Q: The target is a DUF1330 domain-containing protein from unclassified Bartonella, and the binder is a 93-residue minibinder.
Target sequence: MQDTSLIVENKLAYFVAEFWLNDLEPMQTYSSQVLATLIPFNGKLIVRNNQTVPLEGESLANAAIVILEFPSMQHAKNWYYSEAYQKIIPLRHKAGKTNAYLVEGLTLPSS
Starting binder sequence: DDEDDDDDDDDDIERKFLIWEILGALEAAKKALGDEGEDIKEAIEEIQDSGDFDEEDIRELIEELEELGSERADQLIAFIKELLEELIRLEDD

The two are predicted to dock like this:
Amino acid sequence: MQDTSLIVENKLAYFVAEFWLNDLEPMQTYSSQVLATLIPFNGKLIVRNNQTVPLEGESLANAAIVILEFPSMQHAKNWYYSEAYQKIIPLRHKAGKTNAYLVEGLTLPSS
Amino acid sequence: DDEDDDDDDDDDIERKFLIWEILGALEAAKKALGDEGEDIKEAIEEIQDSGDFDEEDIRELIEELEELGSERADQLIAFIKELLEELIRLEDD
Repeated sequence: MQDTSLIVENKLAYFVAEFWLNDLEPMQTYSSQVLATLIPFNGKLIVRNNQTVPLEGESLANAAIVILEFPSMQHAKNWYYSEAYQKIIPLRHKAGKTNAYLVEGLTLPSS
Repeated sequence: DDEDDDDDDDDDIERKFLIWEILGALEAAKKALGDEGEDIKEAIEEIQDSGDFDEEDIRELIEELEELGSERADQLIAFIKELLEELIRLEDD
């Protein structure tokens, strides 16, 4: 039978979010605290950009795009459901419309 | 005088976000240092308490963080540098 302990593959995981903000005051506290919530889970900010270039489909115009990278899907889930992060999520929801999801990356060799 | 013009100033909104993000990155840097860098943490706390900083304050913190050499703070240092450059571009307009 396959060795399930080797399922701990070092596949990275990504939190991908799109924010349409229309009330900035709640974002003051969220923005000042969110990166600190990543530290215990080794989360890293790799994309933060509010200047997207639309190519196809319905536009994400004016969306802020954030991508966070984690060492594994379990790290990402532990972060998202952590008390520290869950405490500040309501501020993000008050600030505007958001879409967010987790996705697992590929295990690619360094070229 | 209409100095309190009601139109949405996108540059003012972007500047506020950059300030908040720099403060957030400083908070994250404090946590990334763990038990190291007590002097740096105190300097960050002074900026957080005042809610105000200028470019020189942030550049001095960056130098201290780089001198400490914490790998856990390296990405945050790069991010803070990027945010500061964006903020300066907005303020020079």
Every structure and every outcome discussed here is computed, not measured. The first variant puts tyrosine in place of Glu27, isoleucine in place of Leu83 and aspartate in place of Glu86. How does it fare?

A: It is predicted to be badly damaging, so the starting design remains the working design. Glu27, on the binder's helix 1, rests against target Ala36; Leu83 and Glu86, on helix 4, only graze target Arg48. With all three changed, the model finds no reliable placement. Tyrosine may be too bulky beside small Ala36, but the trio cannot be separated.

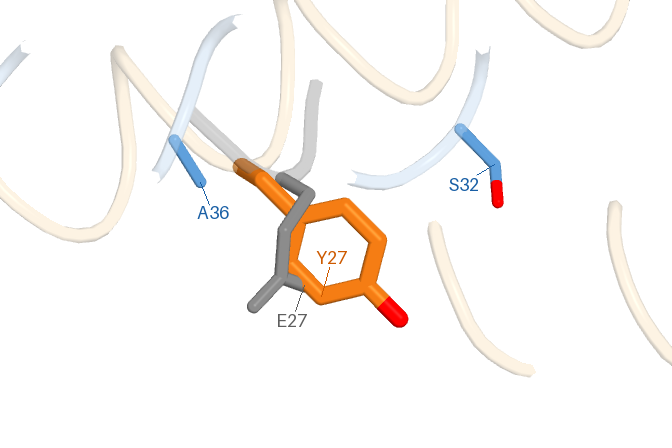
Tyrosine in place of Glu27, laid onto the earlier design's pose, near target Ser32 and Ala36; old side chain gray, new one orange, target residues blue. Only one of the repeated predictions is pictured each time, with dashes for its possible hydrogen bonds; the text follows the consensus of the predictions, so the two can differ.

Q: Next, isoleucine in place of Leu23, serine in place of Ala28 and leucine in place of Gln75?

A: Computed binding goes down sharply, and none of the three is kept. On helix 1, Leu23 lightly meets target Ser32, while Ala28 sits against target Leu35, Ala36 and Ile39. On helix 4, Gln75's side chain hydrogen-bonds to the backbone of target Leu45. The variant has no dependable pose. Leucine cannot make that hydrogen bond, and serine brings polarity to a greasy patch; either could contribute.

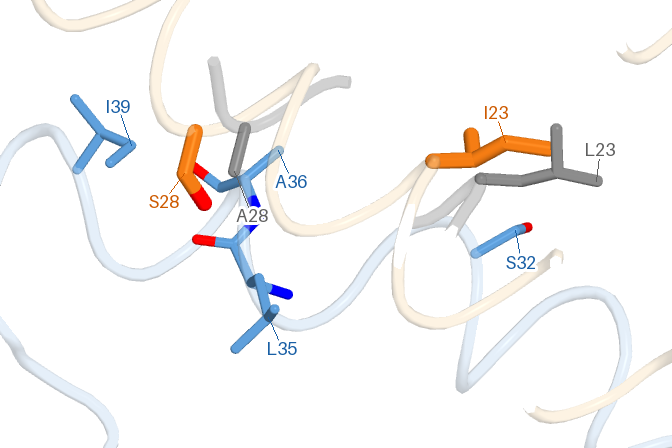
Serine in place of Ala28 and isoleucine in place of Leu23, laid onto the earlier design's pose, with target Ser32, Leu35, Ala36 and Ile39.

Q: What about a single substitution on helix 1, glutamine in place of Glu14?

A: This one is predicted to be advantageous, and Gln14 enters the working design. The contacts don't say why: neither glutamate nor glutamine holds a lasting contact with the target. The change removes one negative charge, but whether that matters is unclear.

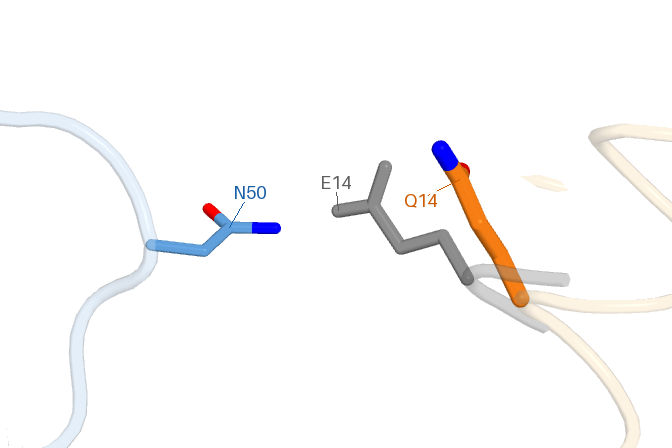
Glutamine in place of Glu14, with target Asn50.

Q: Now phenylalanine in place of Trp20, phenylalanine in place of Lys31 and tyrosine in place of Leu83?

A: Strongly damaging, by the predictions; the working design stays as it was. Trp20 covers target Leu24, Met27 and Gln28, and Lys31 lies along target Ala36, Ile39 and Pro40, both from helix 1. Leu83 touches Arg48 only lightly. The variant loses a trustworthy pose. Adding aromatic bulk at positions 31 and 83 may crowd the interface, though no single substitution can be blamed.

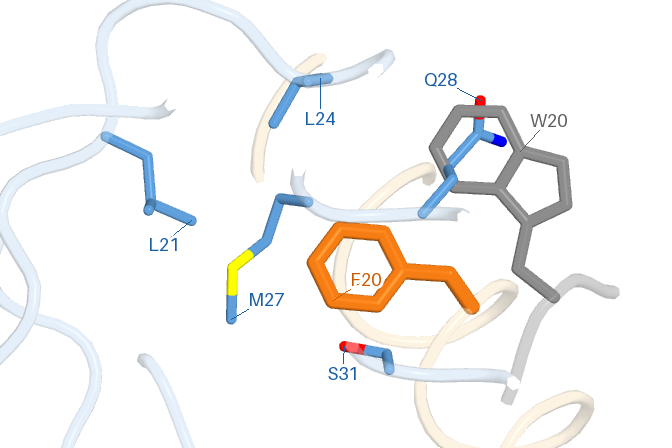
Phenylalanine in place of Trp20, with target Leu21, Leu24, Met27, Gln28 and Ser31.

Q: And phenylalanine in place of Ile13 together with tryptophan in place of Glu21?

A: Computed binding drops heavily, and both are discarded. Ile13 leans on target Leu24, while Glu21 forms a salt bridge with target Arg48, both from helix 1. No credible pose survives the pair. Tryptophan has no charge with which to pair with Arg48, a likely part of the loss, but the phenylalanine at 13 could share in it.

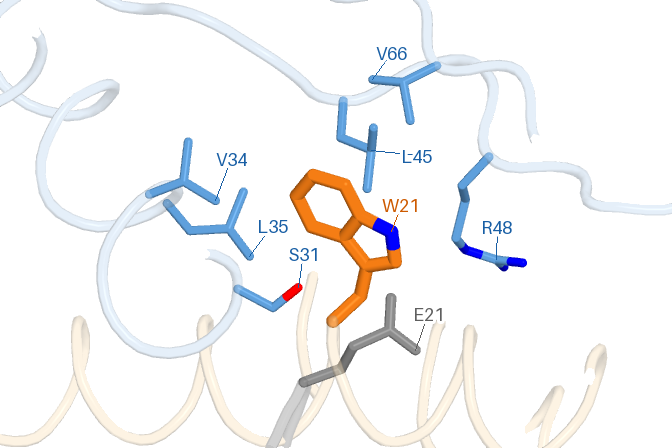
Tryptophan in place of Glu21, with target Ser31, Val34, Leu35, Leu45, Arg48 and Val66.

Q: The next variant has alanine in place of Trp20, leucine in place of Lys31 and asparagine in place of Gln75.

A: Together they are predicted to be advantageous, and all three are carried forward. Ala20 gives up Leu24 and Met27 but still meets target Gln28, which Phe17 now reaches too. Leu31 keeps Ala36 and Ile39, and Asn75 keeps the side-chain hydrogen bond to Leu45's backbone while losing its contact with Lys44. Ala28 no longer reaches Ala36. A greasy leucine plausibly suits Ile39 better than a charged lysine does, but the gain belongs to the set.

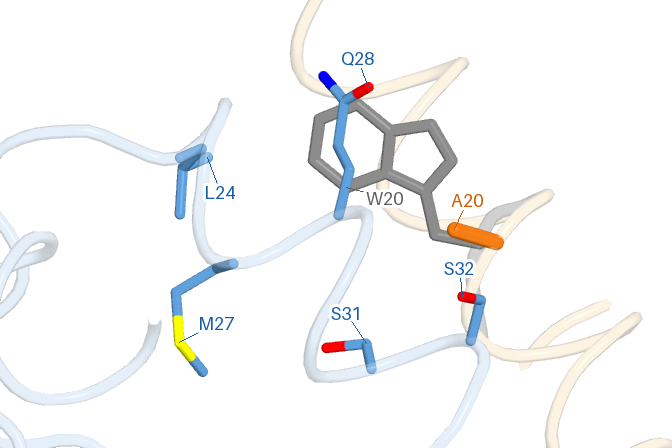
Alanine in place of Trp20, with target Leu24, Met27, Gln28, Ser31 and Ser32.

Q: From there, tyrosine in place of Ala25, lysine in place of Leu31 and glutamine in place of Ala32?

A: The predicted effect is severely damaging, so Ala25, Leu31 and Ala32 remain. Tyr25 does gain contact with target Ser31 and Leu35, but the binder shifts in its pose. Lys31 and Gln32 hold nothing on the target, and Ala28 loses Leu35 and Ile39. New contacts from Lys16 to Leu24, Phe17 to Leu21 and Glu21 to Arg48 don't compensate. Polar side chains in place of greasy ones near Ile39 probably hurt, alongside the bulky tyrosine.

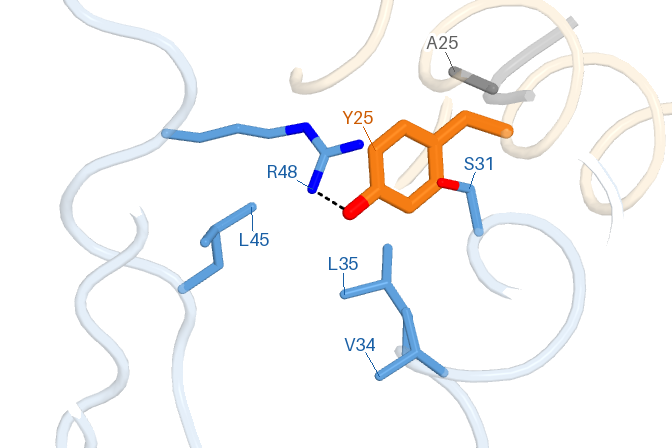
Tyrosine in place of Ala25, with the old binder laid onto the new pose, near target Ser31, Val34, Leu35, Leu45 and Arg48.

Q: What follows from isoleucine in place of Leu18 on helix 1 and lysine in place of Glu42 on helix 2?

A: The pair is tolerated: computed binding hardly moves, and the working design is unchanged. Neither position has a lasting target contact before or after, which fits the flat result, even with a charge reversed at 42.

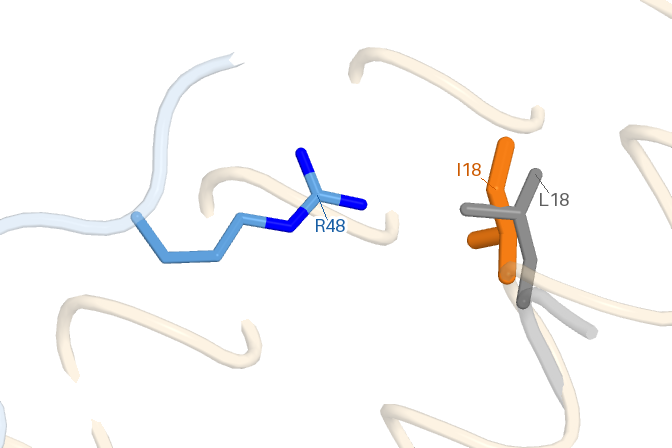
Isoleucine in place of Leu18, with target Arg48.

Q: Glycine in place of Asp35, in a loop?

A: No real change is predicted, and Asp35 stays. The residue holds no steady contact with the target in either form, so there is little at the interface for the substitution to alter.

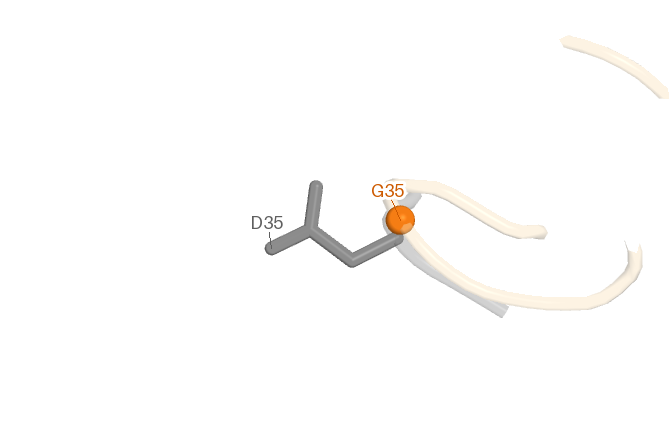
Glycine in place of Asp35, with no target residue close enough to be drawn.

Q: Aspartate in place of Leu83, alone this time?

A: It is predicted to be tolerated, not advantageous, and Leu83 is kept. The light touch on target Arg48 becomes a salt bridge, as opposite charges allow, and Ala28 regains contact with Ala36. Even so, computed binding stays level. An added salt bridge is evidently no guarantee of a better prediction.

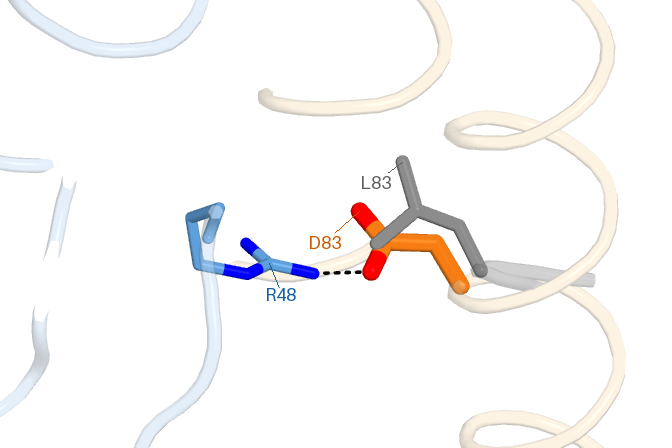
Aspartate in place of Leu83, with target Arg48.

Q: Then glutamine in place of Ala43 on helix 2, with valine in place of Phe79 on helix 4?

A: Computed binding goes up, and both join the working design. Phe79 spans target Leu35, Leu45 and Arg48; Val79 keeps only Leu45. Position 43 has no steady contact either way. Elsewhere, Ala28 meets Ala36, Asn75 meets Lys44 and Leu83 settles against Arg48, while Phe17 leaves Gln28. Perhaps the smaller valine lets neighbors sit closer, but the two substitutions were not tested apart.

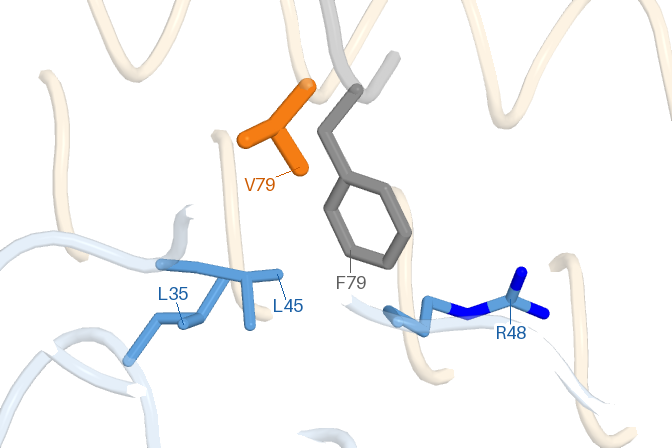
Valine in place of Phe79, with target Leu35, Leu45 and Arg48.

Q: Next come three on helix 1: leucine in place of Phe17, aspartate in place of Glu21 and valine in place of Leu31.

A: The trio is predicted to be advantageous, and all of it is carried forward. Leu17 keeps target Leu24 and Met27 but drops Ser31. Asp21 keeps the salt bridge with Arg48 and adds a hydrogen bond to Ser31. Val31 keeps Ile39 and releases Ala36. Ala32's contact with Ile39 and Glu86's salt bridge with Arg48 also fade. Retaining the charge pair at 21 while gaining a polar partner is a plausible benefit, though the share of each substitution is unknown.

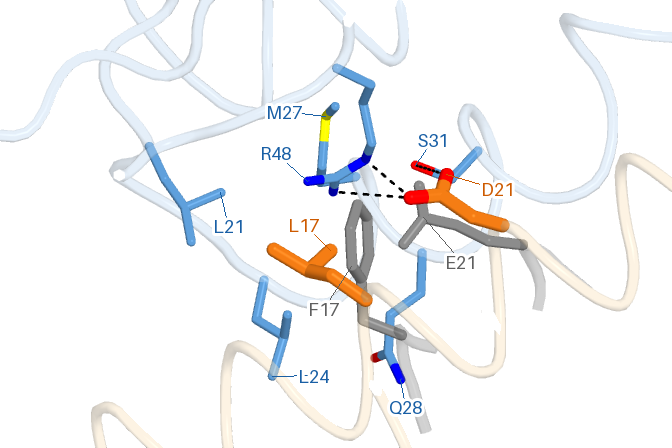
Leucine in place of Phe17 and aspartate in place of Glu21, with target Leu21, Leu24, Met27, Gln28, Ser31 and Arg48.

Q: Valine in place of Leu18, methionine in place of Ala29 and glutamate in place of Gln48?

A: These are tolerated, with computed binding about level, and none is adopted. Val18 brushes target Arg48, where Leu18 had no steady contact; positions 29 and 48 stay clear of the target. Asp21 loses its hydrogen bond to Ser31 but not its salt bridge, which may be why so little changes.

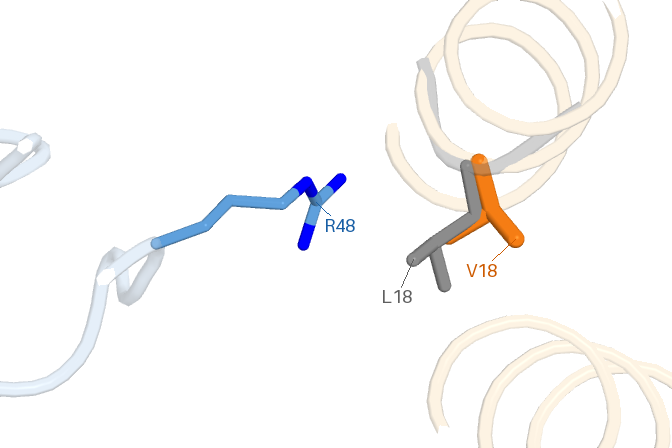
Valine in place of Leu18, with target Arg48.

Q: Phenylalanine in place of Leu17, tyrosine in place of Asp21 and leucine in place of Ala32?

A: Predicted to be damaging, so the working design holds. Phe17 adds Gln28 to Leu24 and Met27, and Leu32 sits more firmly on Ile39. Binder Glu71 gains a salt bridge with Lys44, and Arg72 gains hydrogen bonds to Asn42 and to Ile39's backbone. Against that, Tyr21 touches Ser31 and Arg48 without the salt bridge or the hydrogen bond, and Lys16 leaves Leu24. Losing the negative charge facing Arg48 is a likely cost, though the others may add to it.

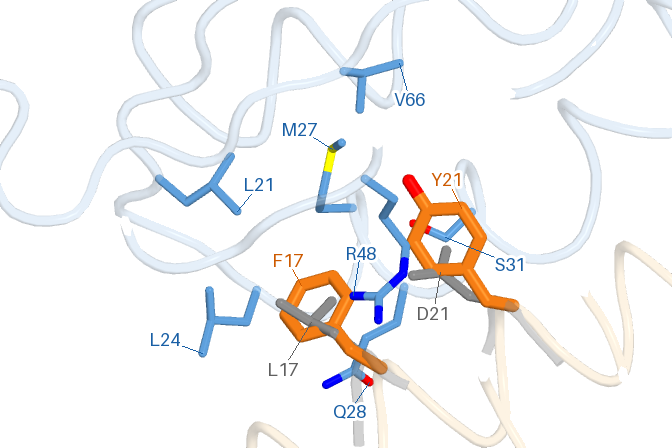
Phenylalanine in place of Leu17 and tyrosine in place of Asp21, with target Leu21, Leu24, Met27, Gln28, Ser31, Arg48 and Val66.

Q: Glutamate in place of Gln48, glutamine in place of Arg59 and aspartate in place of Ser70?

A: Computed binding stays where it was, and the working design does too. These positions, on helix 2, helix 3 and a loop, have no lasting target contact before or after. Ala32 regains Ile39, with no visible benefit.

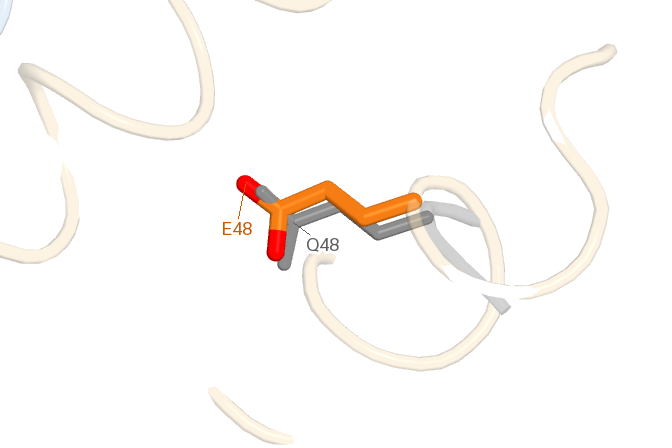
Glutamate in place of Gln48, with no target residue close enough to be drawn.

Q: Glycine in place of Ala20, aspartate in place of Glu27 and isoleucine in place of Val31?

A: The prediction is damaging, and all three are dropped. Gly20 trades Gln28 for a faint touch on Ser31 and Ser32. Asp27 has a weaker hold on Ala36 than Glu27, with a slight touch on Ser32. Ile31 actually gains Ala36 beside Ile39, and Lys16's backbone hydrogen-bonds to Gln28. Shorter side chains at 20 and 27 may leave too little contact, but the three came together.

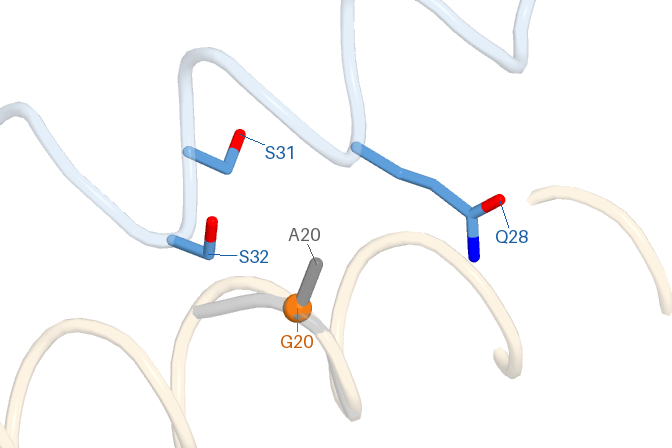
Glycine in place of Ala20, with target Gln28, Ser31 and Ser32.

Q: Glycine in place of Asp35 again, now in the updated working design?

A: Still tolerated, with no meaningful shift in computed binding, and still not adopted. The loop position remains away from the target, so the earlier result holds in the new background.

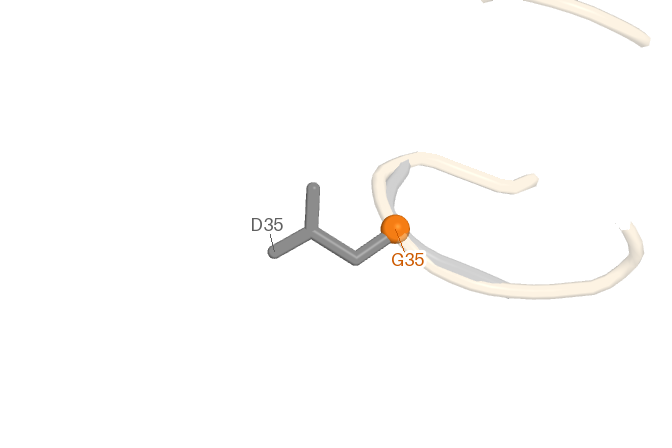
Glycine in place of Asp35 in the updated design, with no target residue close enough to be drawn.

Q: And leucine in place of Ala28, by itself?

A: It is predicted to be severely damaging, and Ala28 stays. Leu28 meets the same target residues as alanine: Leu35, Ala36 and Ile39. The contact list therefore doesn't explain the fall; the larger side chain may simply fit poorly in a close-packed spot.

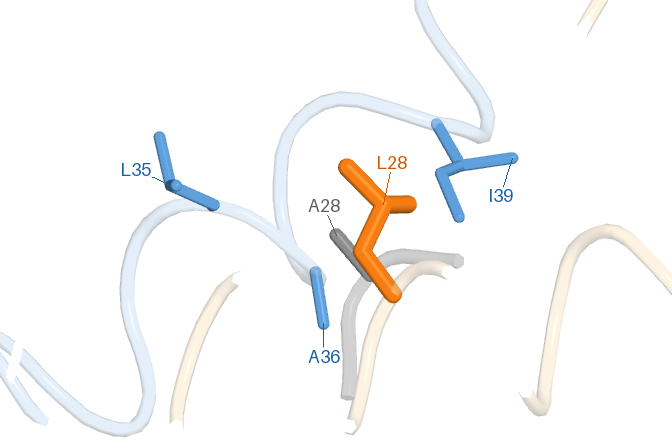
Leucine in place of Ala28, with target Leu35, Ala36 and Ile39.

Q: Which design finishes ahead?

A: The variant that brought in Leu17, Asp21 and Val31, on top of Gln14, Ala20, Asn75, Gln43 and Val79. Its computed binding is far better than the starting design's, and its modelled interface is confident.
Final binder sequence: DDEDDDDDDDDDIQRKLLIADILGALEAAKVALGDEGEDIKEQIEEIQDSGDFDEEDIRELIEELEELGSERADNLIAVIKELLEELIRLEDD

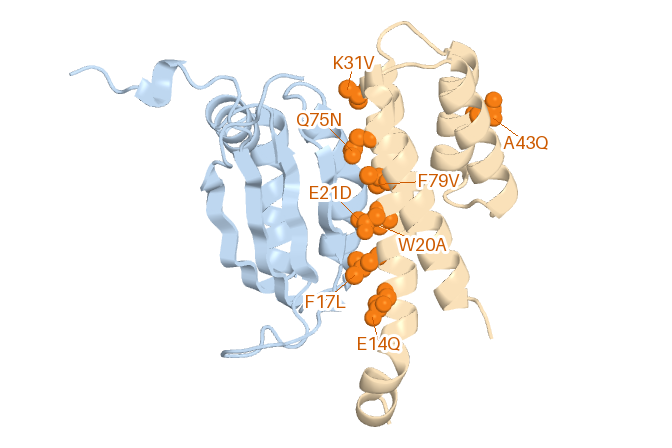
The whole final complex, target pale blue and binder pale orange, with the side chains that differ from the start as orange spheres.

Q: What does this target want from a binder?

A: The predictions favor a helix 1 with small or mid-sized greasy side chains, supported by helix 4. Ile13 and Leu17 cover target Leu24, with Leu17 also on Met27. Ala28 serves Leu35, Ala36 and Ile39, and is the clearest case for staying small: leucine alone is strongly damaging there. Position 31 does well with valine against Ile39; lysine, phenylalanine and isoleucine each appear in losing sets, so the preference is suggestive. Alanine at 20 sits in a winning set, glycine in a losing one.

Position 21 should be acidic, facing Arg48: aspartate is in the best design, while tryptophan and tyrosine both come with losses. At 75, a side chain that can hydrogen-bond to Leu45's backbone is favored, with asparagine in the best design. Valine at 79 is enough to cover Leu45.

The predictions advise against large aromatics at 25 and 27, though only combined variants speak to this. An extra salt bridge to Arg48 from position 83 adds nothing computed. Positions away from the target, such as 35 and 48, tolerate change, yet Gln14 helps without any contact to explain it.